Designing a minibinder against a Prevotellaceae ATP-grasp protein

A phenylalanine stands out on one face of the ATP-grasp domain-containing protein from Prevotellaceae, in a helical stretch beside a strand and an acidic loop. This was the site for an 86-residue minibinder with helices and a strand of its own. All structures and binding effects described here were predicted by computer, not measured in a laboratory.

Target sequence: MKHILGISRSTIYSPNSTDRDSAIFTAVTSRLERMGHDVSIINEDLFFAVDLSDFDLVFSMARGHDVLNKLAHFEHEHPGRVINSAIVLSQNTRADIAKTLQANNMAMPHVAIASPNELLKTPQSYPIWLKRADACAQKADDICYIDNESSYHDALNGFVSKGIDMVIAEEHLAGDLIKFYGIQGTDFFYITYPTENKTFSKFGLEATNDAIKHYNFEMSKFKETADNAARCLGIVVYGGDAVVGNDGKCRIIDFNDWPSFAPCRKEAAKAIAYKINNIILTLHDISK

Starting binder: MQQFLIRLRGKNFRFDEEDFELLRLALKEVIKEIEEKEKKEKKRATAKEKEKIAKKIIRELISKKGKEDLFSEFFQVFINLLLKRR

Folding the sequences together gives this model.
């Protein structure tokens, strides 16, 4: 019997997704219990009160800065015992993620990463996306679609007024928008077309996406690309967004930790629990 | 209504949003009082001292809502987690 702590996500980090985030968390904890583990459950809003010394492994959907820092401290003392790695999550801004993917030659759009003041001096080809990039990857709420120079300047001046000092200027990719879900190093992988039906789109964005063409692409090659991106970032439970071009290439435009897995919850929970169980067994073997 | 499940040492505790917020506030006050006591006395609080602080806070924050039993049971389990920091 191993002692596992599961940390559920605060509702402040689950805007419009509280039920889905709770559902995947509960599905994972239930499966771990059926595997014979002793699973404790606490919400990240109560984590300040928890002593980690009794736990063999922590799996966490937490996104709060203070929670991640405390988990990272535990992880430094107990390598491999926090999934996803809090050291990784506490250090990675959106800019850091983009730089890592660039450095590893991942298929992605062209990006420029700079301060708003530097970007104001840089000519761009439109349309482009401006994304806030100066925080740890906890929220993706400052993203702007920009189709002209006046809007470009307005958005960048808006970032300056908010005190934001790092921005990603990212080319707009034509093609099919997909969401992807994976658990690094497992057979599980799932994609969906979120804009194909209005009931799948919960964003208040304008109709800036292309109509879905269902361009052909090789699923096994994209899975390998996504798993390699996860490995390079040090993230195990992942999801993101990509654009499938008419050339059949999938280019990653967003990569994040522990999505809700709503369209694939049952199989995702099975794969996550299996991965956590294998990690626990590996830690035990090392201690032999 | 949103429900919060907490599982500790094989026991399930379920809180609605209002009770969860009360629990969060109570935990903060208990920890604050334990830390202040330990700082002034320059030694660790005993299990009995922590339990006394928790009972006081529960009585002050929760008693007029008729939910003392739920919170008392939770704190009995949770104090064991705090005691491991000796």

Each candidate was made from the best design so far, the incumbent, and compared with it.

1. The variant with L to R at position 81 and R to I at position 85 was predicted to bind about as well as the start, which remained the incumbent. In the binder's third helix, R81 only grazed the target's H3, D38 and D54, where L81 had made no lasting contact. In the following loop, I85 gave up the arginine's hydrogen bond to target D51, at no apparent net cost.

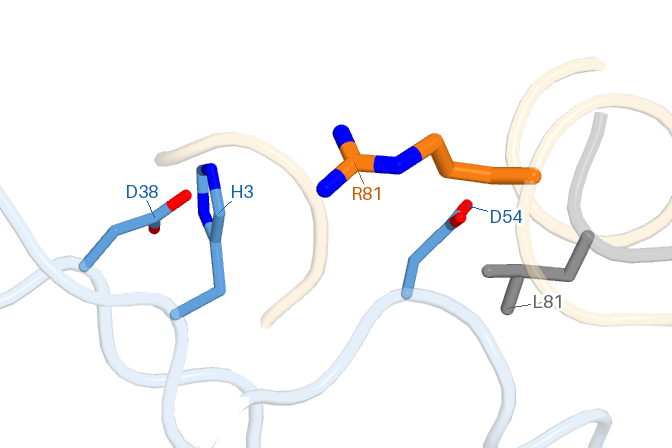
L to R at position 81 near target H3, D38 and D54, with the old side chain gray, the new one orange and target residues blue. Dashes in these pictures mark polar contacts in a single prediction; the description keeps to bonds found in a majority of the models.

2. Predicted affinity after R to L at position 7 and L to I at position 81 turned out far lower. R7, on the binder's strand, had formed a salt bridge with target E33 and a backbone hydrogen bond with target I41, packing against both. The variant could not be placed reliably on the target. Leucine cannot form that salt bridge, a plausible cause, though two residues had changed.

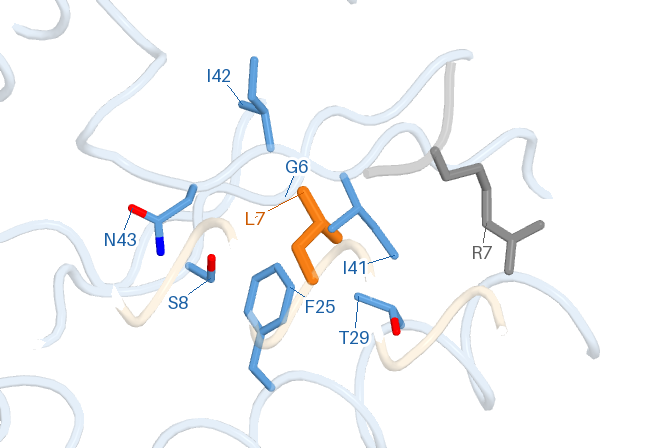
R to L at position 7, overlaid on the earlier pose near target F25, T29 and I41.

3. After L to M at position 23, the computed affinity was lower. This residue in the binder's first helix had lightly touched target L46. Methionine lost that touch, and the binder's L27 also came off L46, although its R24 gained packing on target D45. The branched leucine may have helped seat the helix.

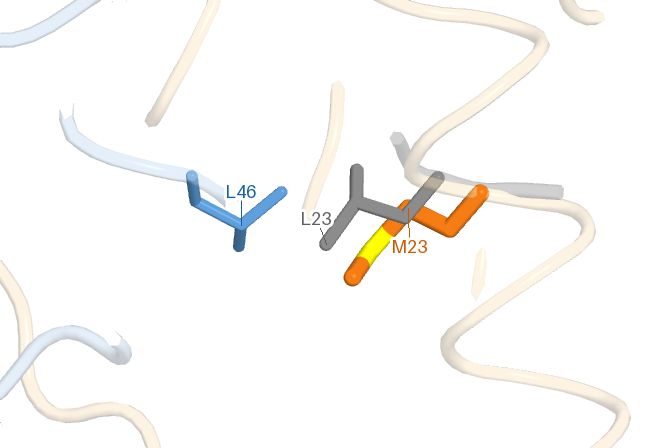
L to M at position 23 beside target L46.

4. With R to K at position 24 and R to P at position 85, the modelled complex was about as tight as the incumbent's. In the first helix, K24 kept the packing on target L46 and added packing and a salt bridge with target D45. P85 lost the hydrogen bond to target D51. The two effects may have cancelled, or both may have been small.

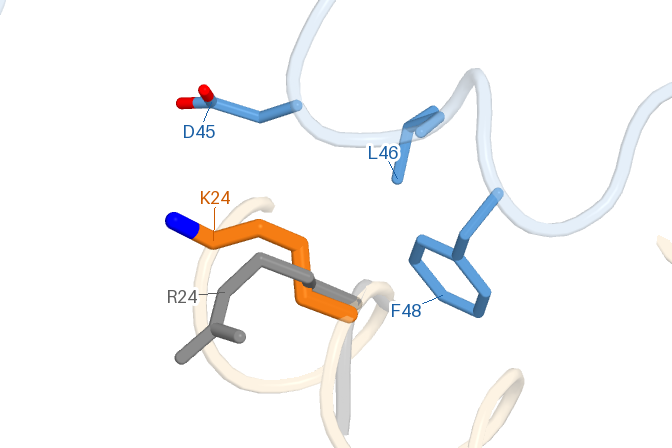
R to K at position 24 with target D45, L46 and F48.

5. F to I at position 4 probably made a better binder, according to the prediction, and this candidate became the incumbent. On the binder's strand, F4 had only skimmed the target's T11 and N43, whereas I4 packed against N43. Isoleucine is smaller and branches close to the backbone, a shape that favors strands and may have fitted this spot more closely.

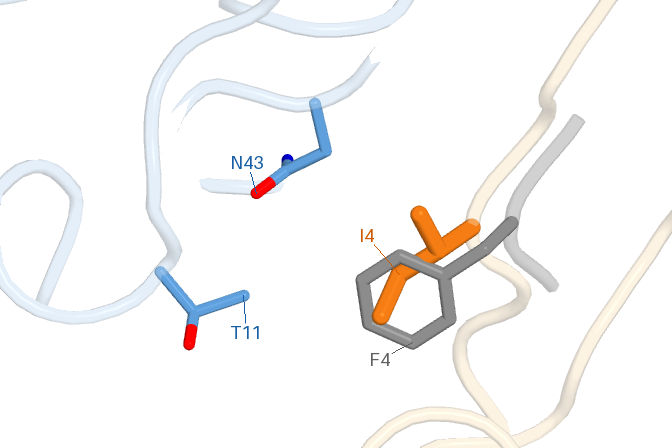
F to I at position 4 near target T11 and N43.

6. Next came L to I at position 81, alone this time, and it left predicted binding essentially unchanged. In the new incumbent, L81 packed on target F55, while I81 just brushed F55 and S40. The binder's neighboring L82 gained packing on target V50 and F55 and a backbone hydrogen bond with D51, perhaps compensating. The mutation was not kept, but its mildness pointed to position 7 as the trouble in candidate 2.

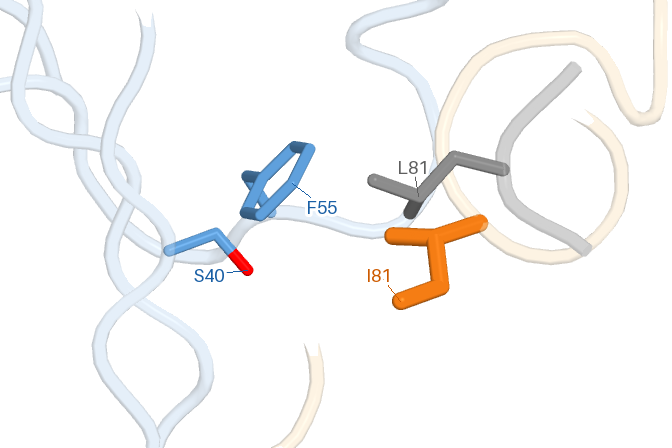
L to I at position 81 near target S40 and F55, with the old binder overlaid on the new pose.

7. The variant with R to M at position 7 and R to L at position 85 was predicted to bind far worse, and yielded no trustworthy placement. In the incumbent, R85 had hydrogen-bonded to the backbone of target F48 and packed on A49, though near the like charge of target K70. Earlier replacements of R85 had been tolerated, so the likelier cause was position 7, where methionine offered length but no charge for target E33.

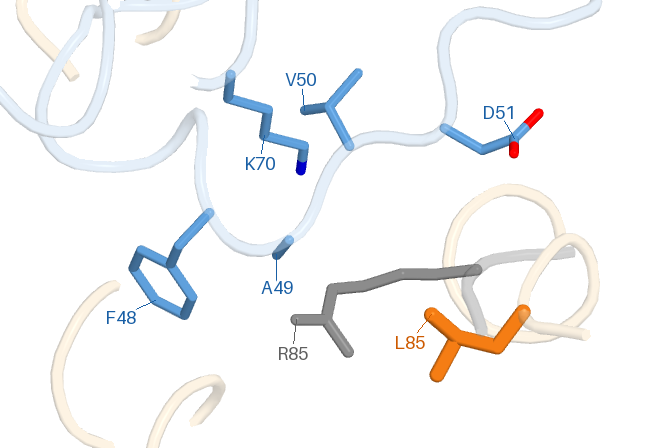
R to L at position 85, overlaid on the earlier pose near target F48, A49, D51 and K70.

8. Modelled affinity following E to N at position 17 and L to M at position 27 came out lower. Both sit in the binder's first helix. N17 lost a faint touch on target T11, while M27 packed on target L46 and F48 as leucine had. Farther away, the binder's K84 lost its salt bridge with target D54. These contacts did not single out either mutation.

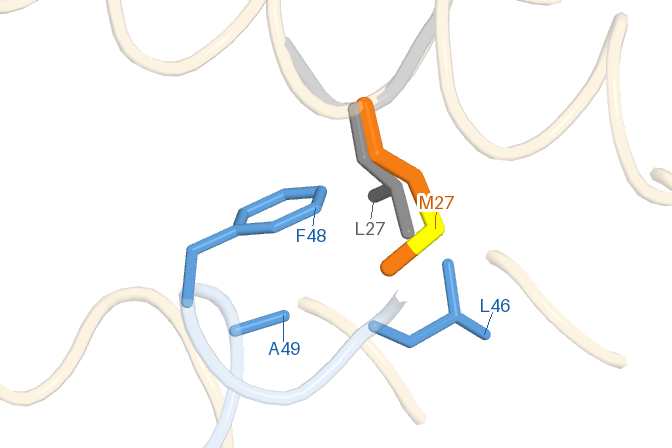
L to M at position 27 with target L46, F48 and A49.

9. After F to M at position 20, the expected affinity was about the same, and the incumbent stayed. F20, in the first helix, had lain against the target's N43, D45 and L46. Methionine held on to N43 and L46, and the binder's E17 gained packing and a hydrogen bond with target T11. An aromatic ring seemed dispensable if another sizeable nonpolar group replaced it.

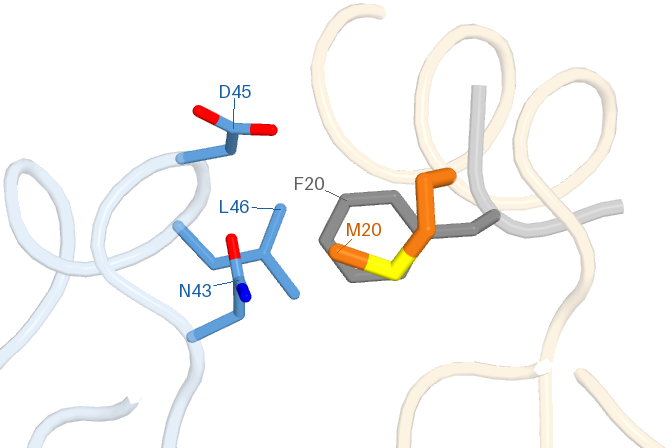
F to M at position 20 with target N43, D45 and L46.

10. With F to Q at position 20 and L to I at position 82, the complex was predicted to be far weaker than the incumbent's. Q20 kept none of the phenylalanine's contacts. In the third helix, I82 packed on target V50 and F55 and made a backbone hydrogen bond with D51, where L82 had merely grazed A49. Polar glutamine, a poor partner for target L46, was the more plausible cause, though it was not tested alone.

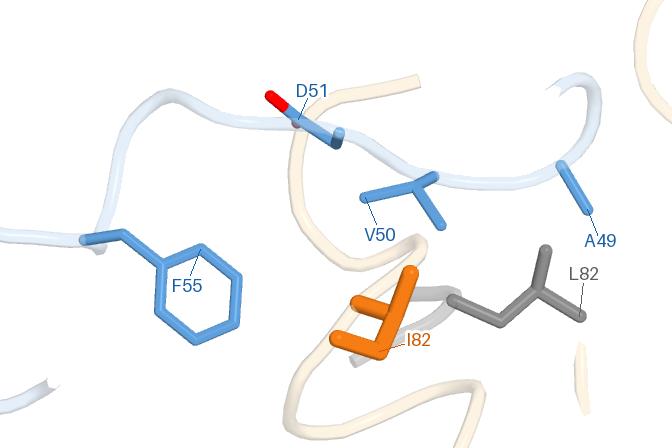
L to I at position 82 near target V50, D51 and F55, with the old binder overlaid on the new pose.

11. R to E at position 7 with L to D at position 8 was computed to be a far worse binder, with no dependable pose. The binder's L8 had only lightly touched target S40, but R7 had paired with target E33. Two negative charges on this strand would probably repel that glutamate, and aspartate is also a poor strand former.

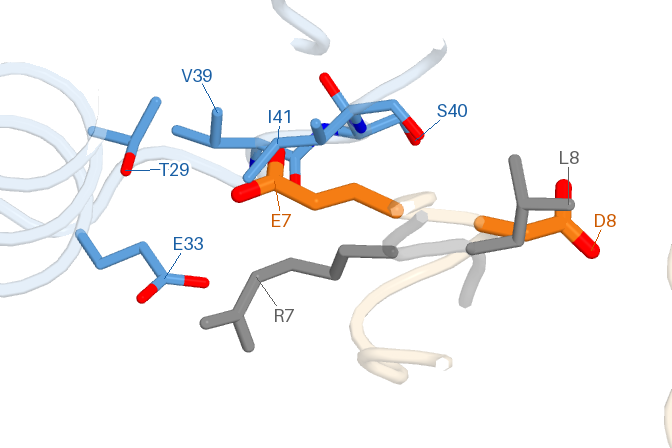
R to E at position 7 and L to D at position 8, overlaid on the earlier pose near target E33, S40 and I41.

12. Then came I to D at position 4 and K to L at position 28, which together hurt predicted binding badly. D4 scarcely reached target N43, where isoleucine had packed, while L28 in the first helix still rested on target F48. The binder's K84 lost its salt bridge with target D54, although R85 gained packing there. A short, charged residue probably suited the strand poorly, but the two mutations were not separated.

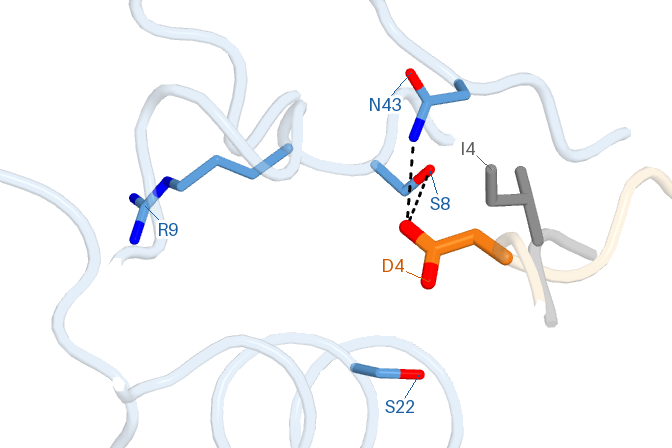
I to D at position 4 near target S8, R9, S22 and N43.

13. The variant with L to R at position 27 was predicted to bind far worse. R27 still reached target L46 and F48, and even added packing on D45 and a hydrogen bond to its backbone. Elsewhere, however, the binder's I4, R7 and R24 lost their packing on target N43, E33 and L46, respectively. A long, charged side chain in this oily patch seemed to unsettle the wider interface.

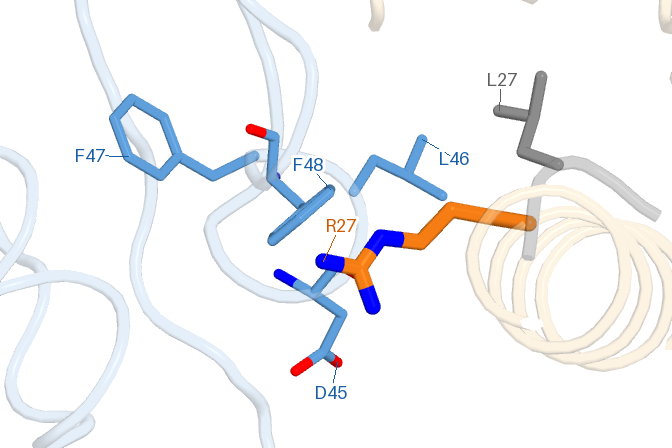
L to R at position 27 with target D45, L46 and F48.

14. Computed affinity following L to M at position 81 and K to Y at position 84 was effectively unchanged, and neither mutation was kept. M81 let go of target F55. Y84 only brushed target D51 and lacked the lysine's salt bridge with D54. That bridge therefore looked dispensable, making it a weak explanation for candidates 8 and 12.

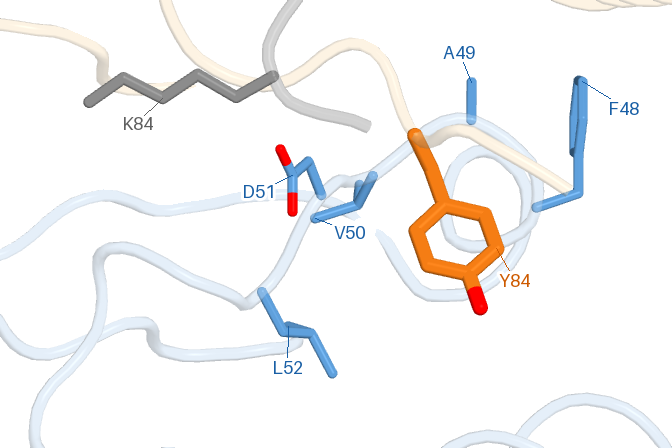
K to Y at position 84 near target V50, D51 and L52, with the old binder overlaid on the new pose.

15. After L to T at position 5, the predicted affinity was about the same, so the incumbent stood. L5, on the binder's strand, had packed on target I41, while the smaller threonine only skimmed I41 and S22. The binder's R24 left target F48, but L27 gained target A49 and L82 engaged target V50 and D51, possibly balancing the losses.

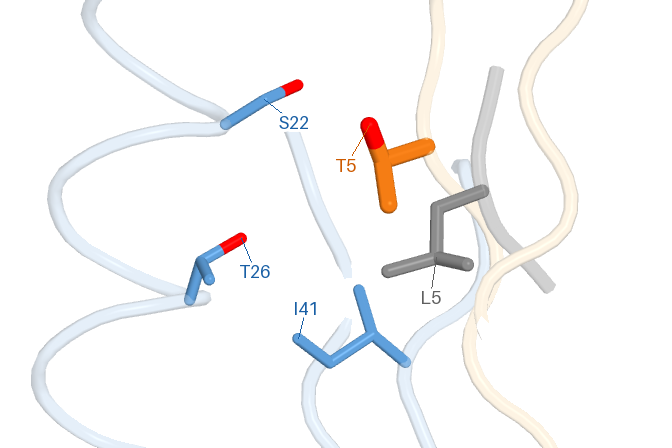
L to T at position 5 near target S22, T26 and I41.

16. With R to K at position 24 and I to V at position 31, the modelled complex was tighter than the incumbent's, and both mutations were kept. K24 gave up target F48 but stayed on D45 and L46 and formed a salt bridge with D45. V31, farther along the first helix, kept target F48 and released A49. The binder's L27 now packed on A49, and its F78 on target I42. The smaller side chains may have let the binder settle closer. K24 had brought no net gain alongside P85 in candidate 4, and V31 was never tried alone, so the credit belonged to the pair.

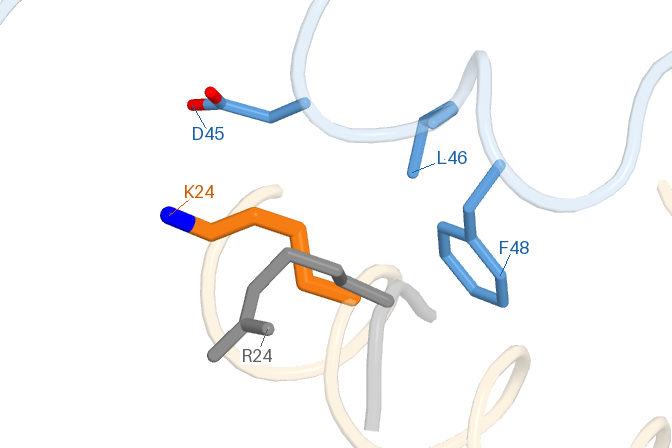
R to K at position 24 with target D45, L46 and F48.

Candidate 16 was the best design overall, carrying I4, K24 and V31. It was predicted to bind far better than the start, with a confidently modelled interface.

Final binder: MQQILIRLRGKNFRFDEEDFELLKLALKEVVKEIEEKEKKEKKRATAKEKEKIAKKIIRELISKKGKEDLFSEFFQVFINLLLKRR

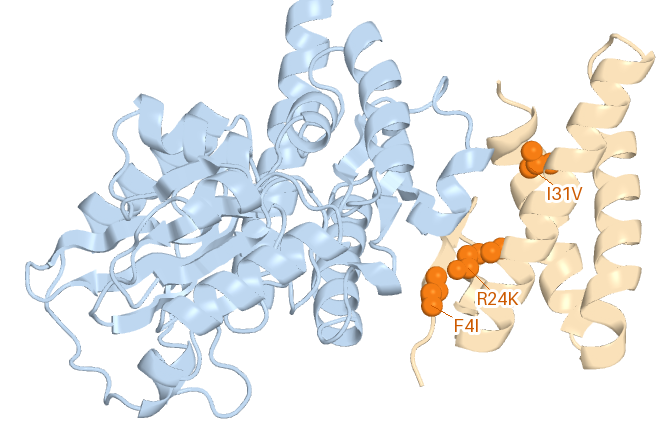
The final complex, with the target pale blue, the binder pale orange and the side chains that differ from the start as orange spheres.

For this target, the predictions favored nonpolar cover over its L46, F48 and A49, supplied by leucines at binder positions 23 and 27 and phenylalanine or methionine at 20. Lysine at 24, facing target D45, did well together with valine at 31. On the binder's strand, they favored isoleucine at 4 against target N43, and arginine at 7, bridging to target E33 while its backbone paired with I41. In the third helix, F78, L82 and L83 covered the target around A49 and V50, while positions 81, 84 and 85 appeared forgiving.

The predictions argued against replacing the binder's R7, since every candidate without it lost a reliable pose, and against arginine at 27 or methionine at 23. With less certainty, because they came in paired mutations, they also disfavored acidic residues on the binder's strand and glutamine at 20.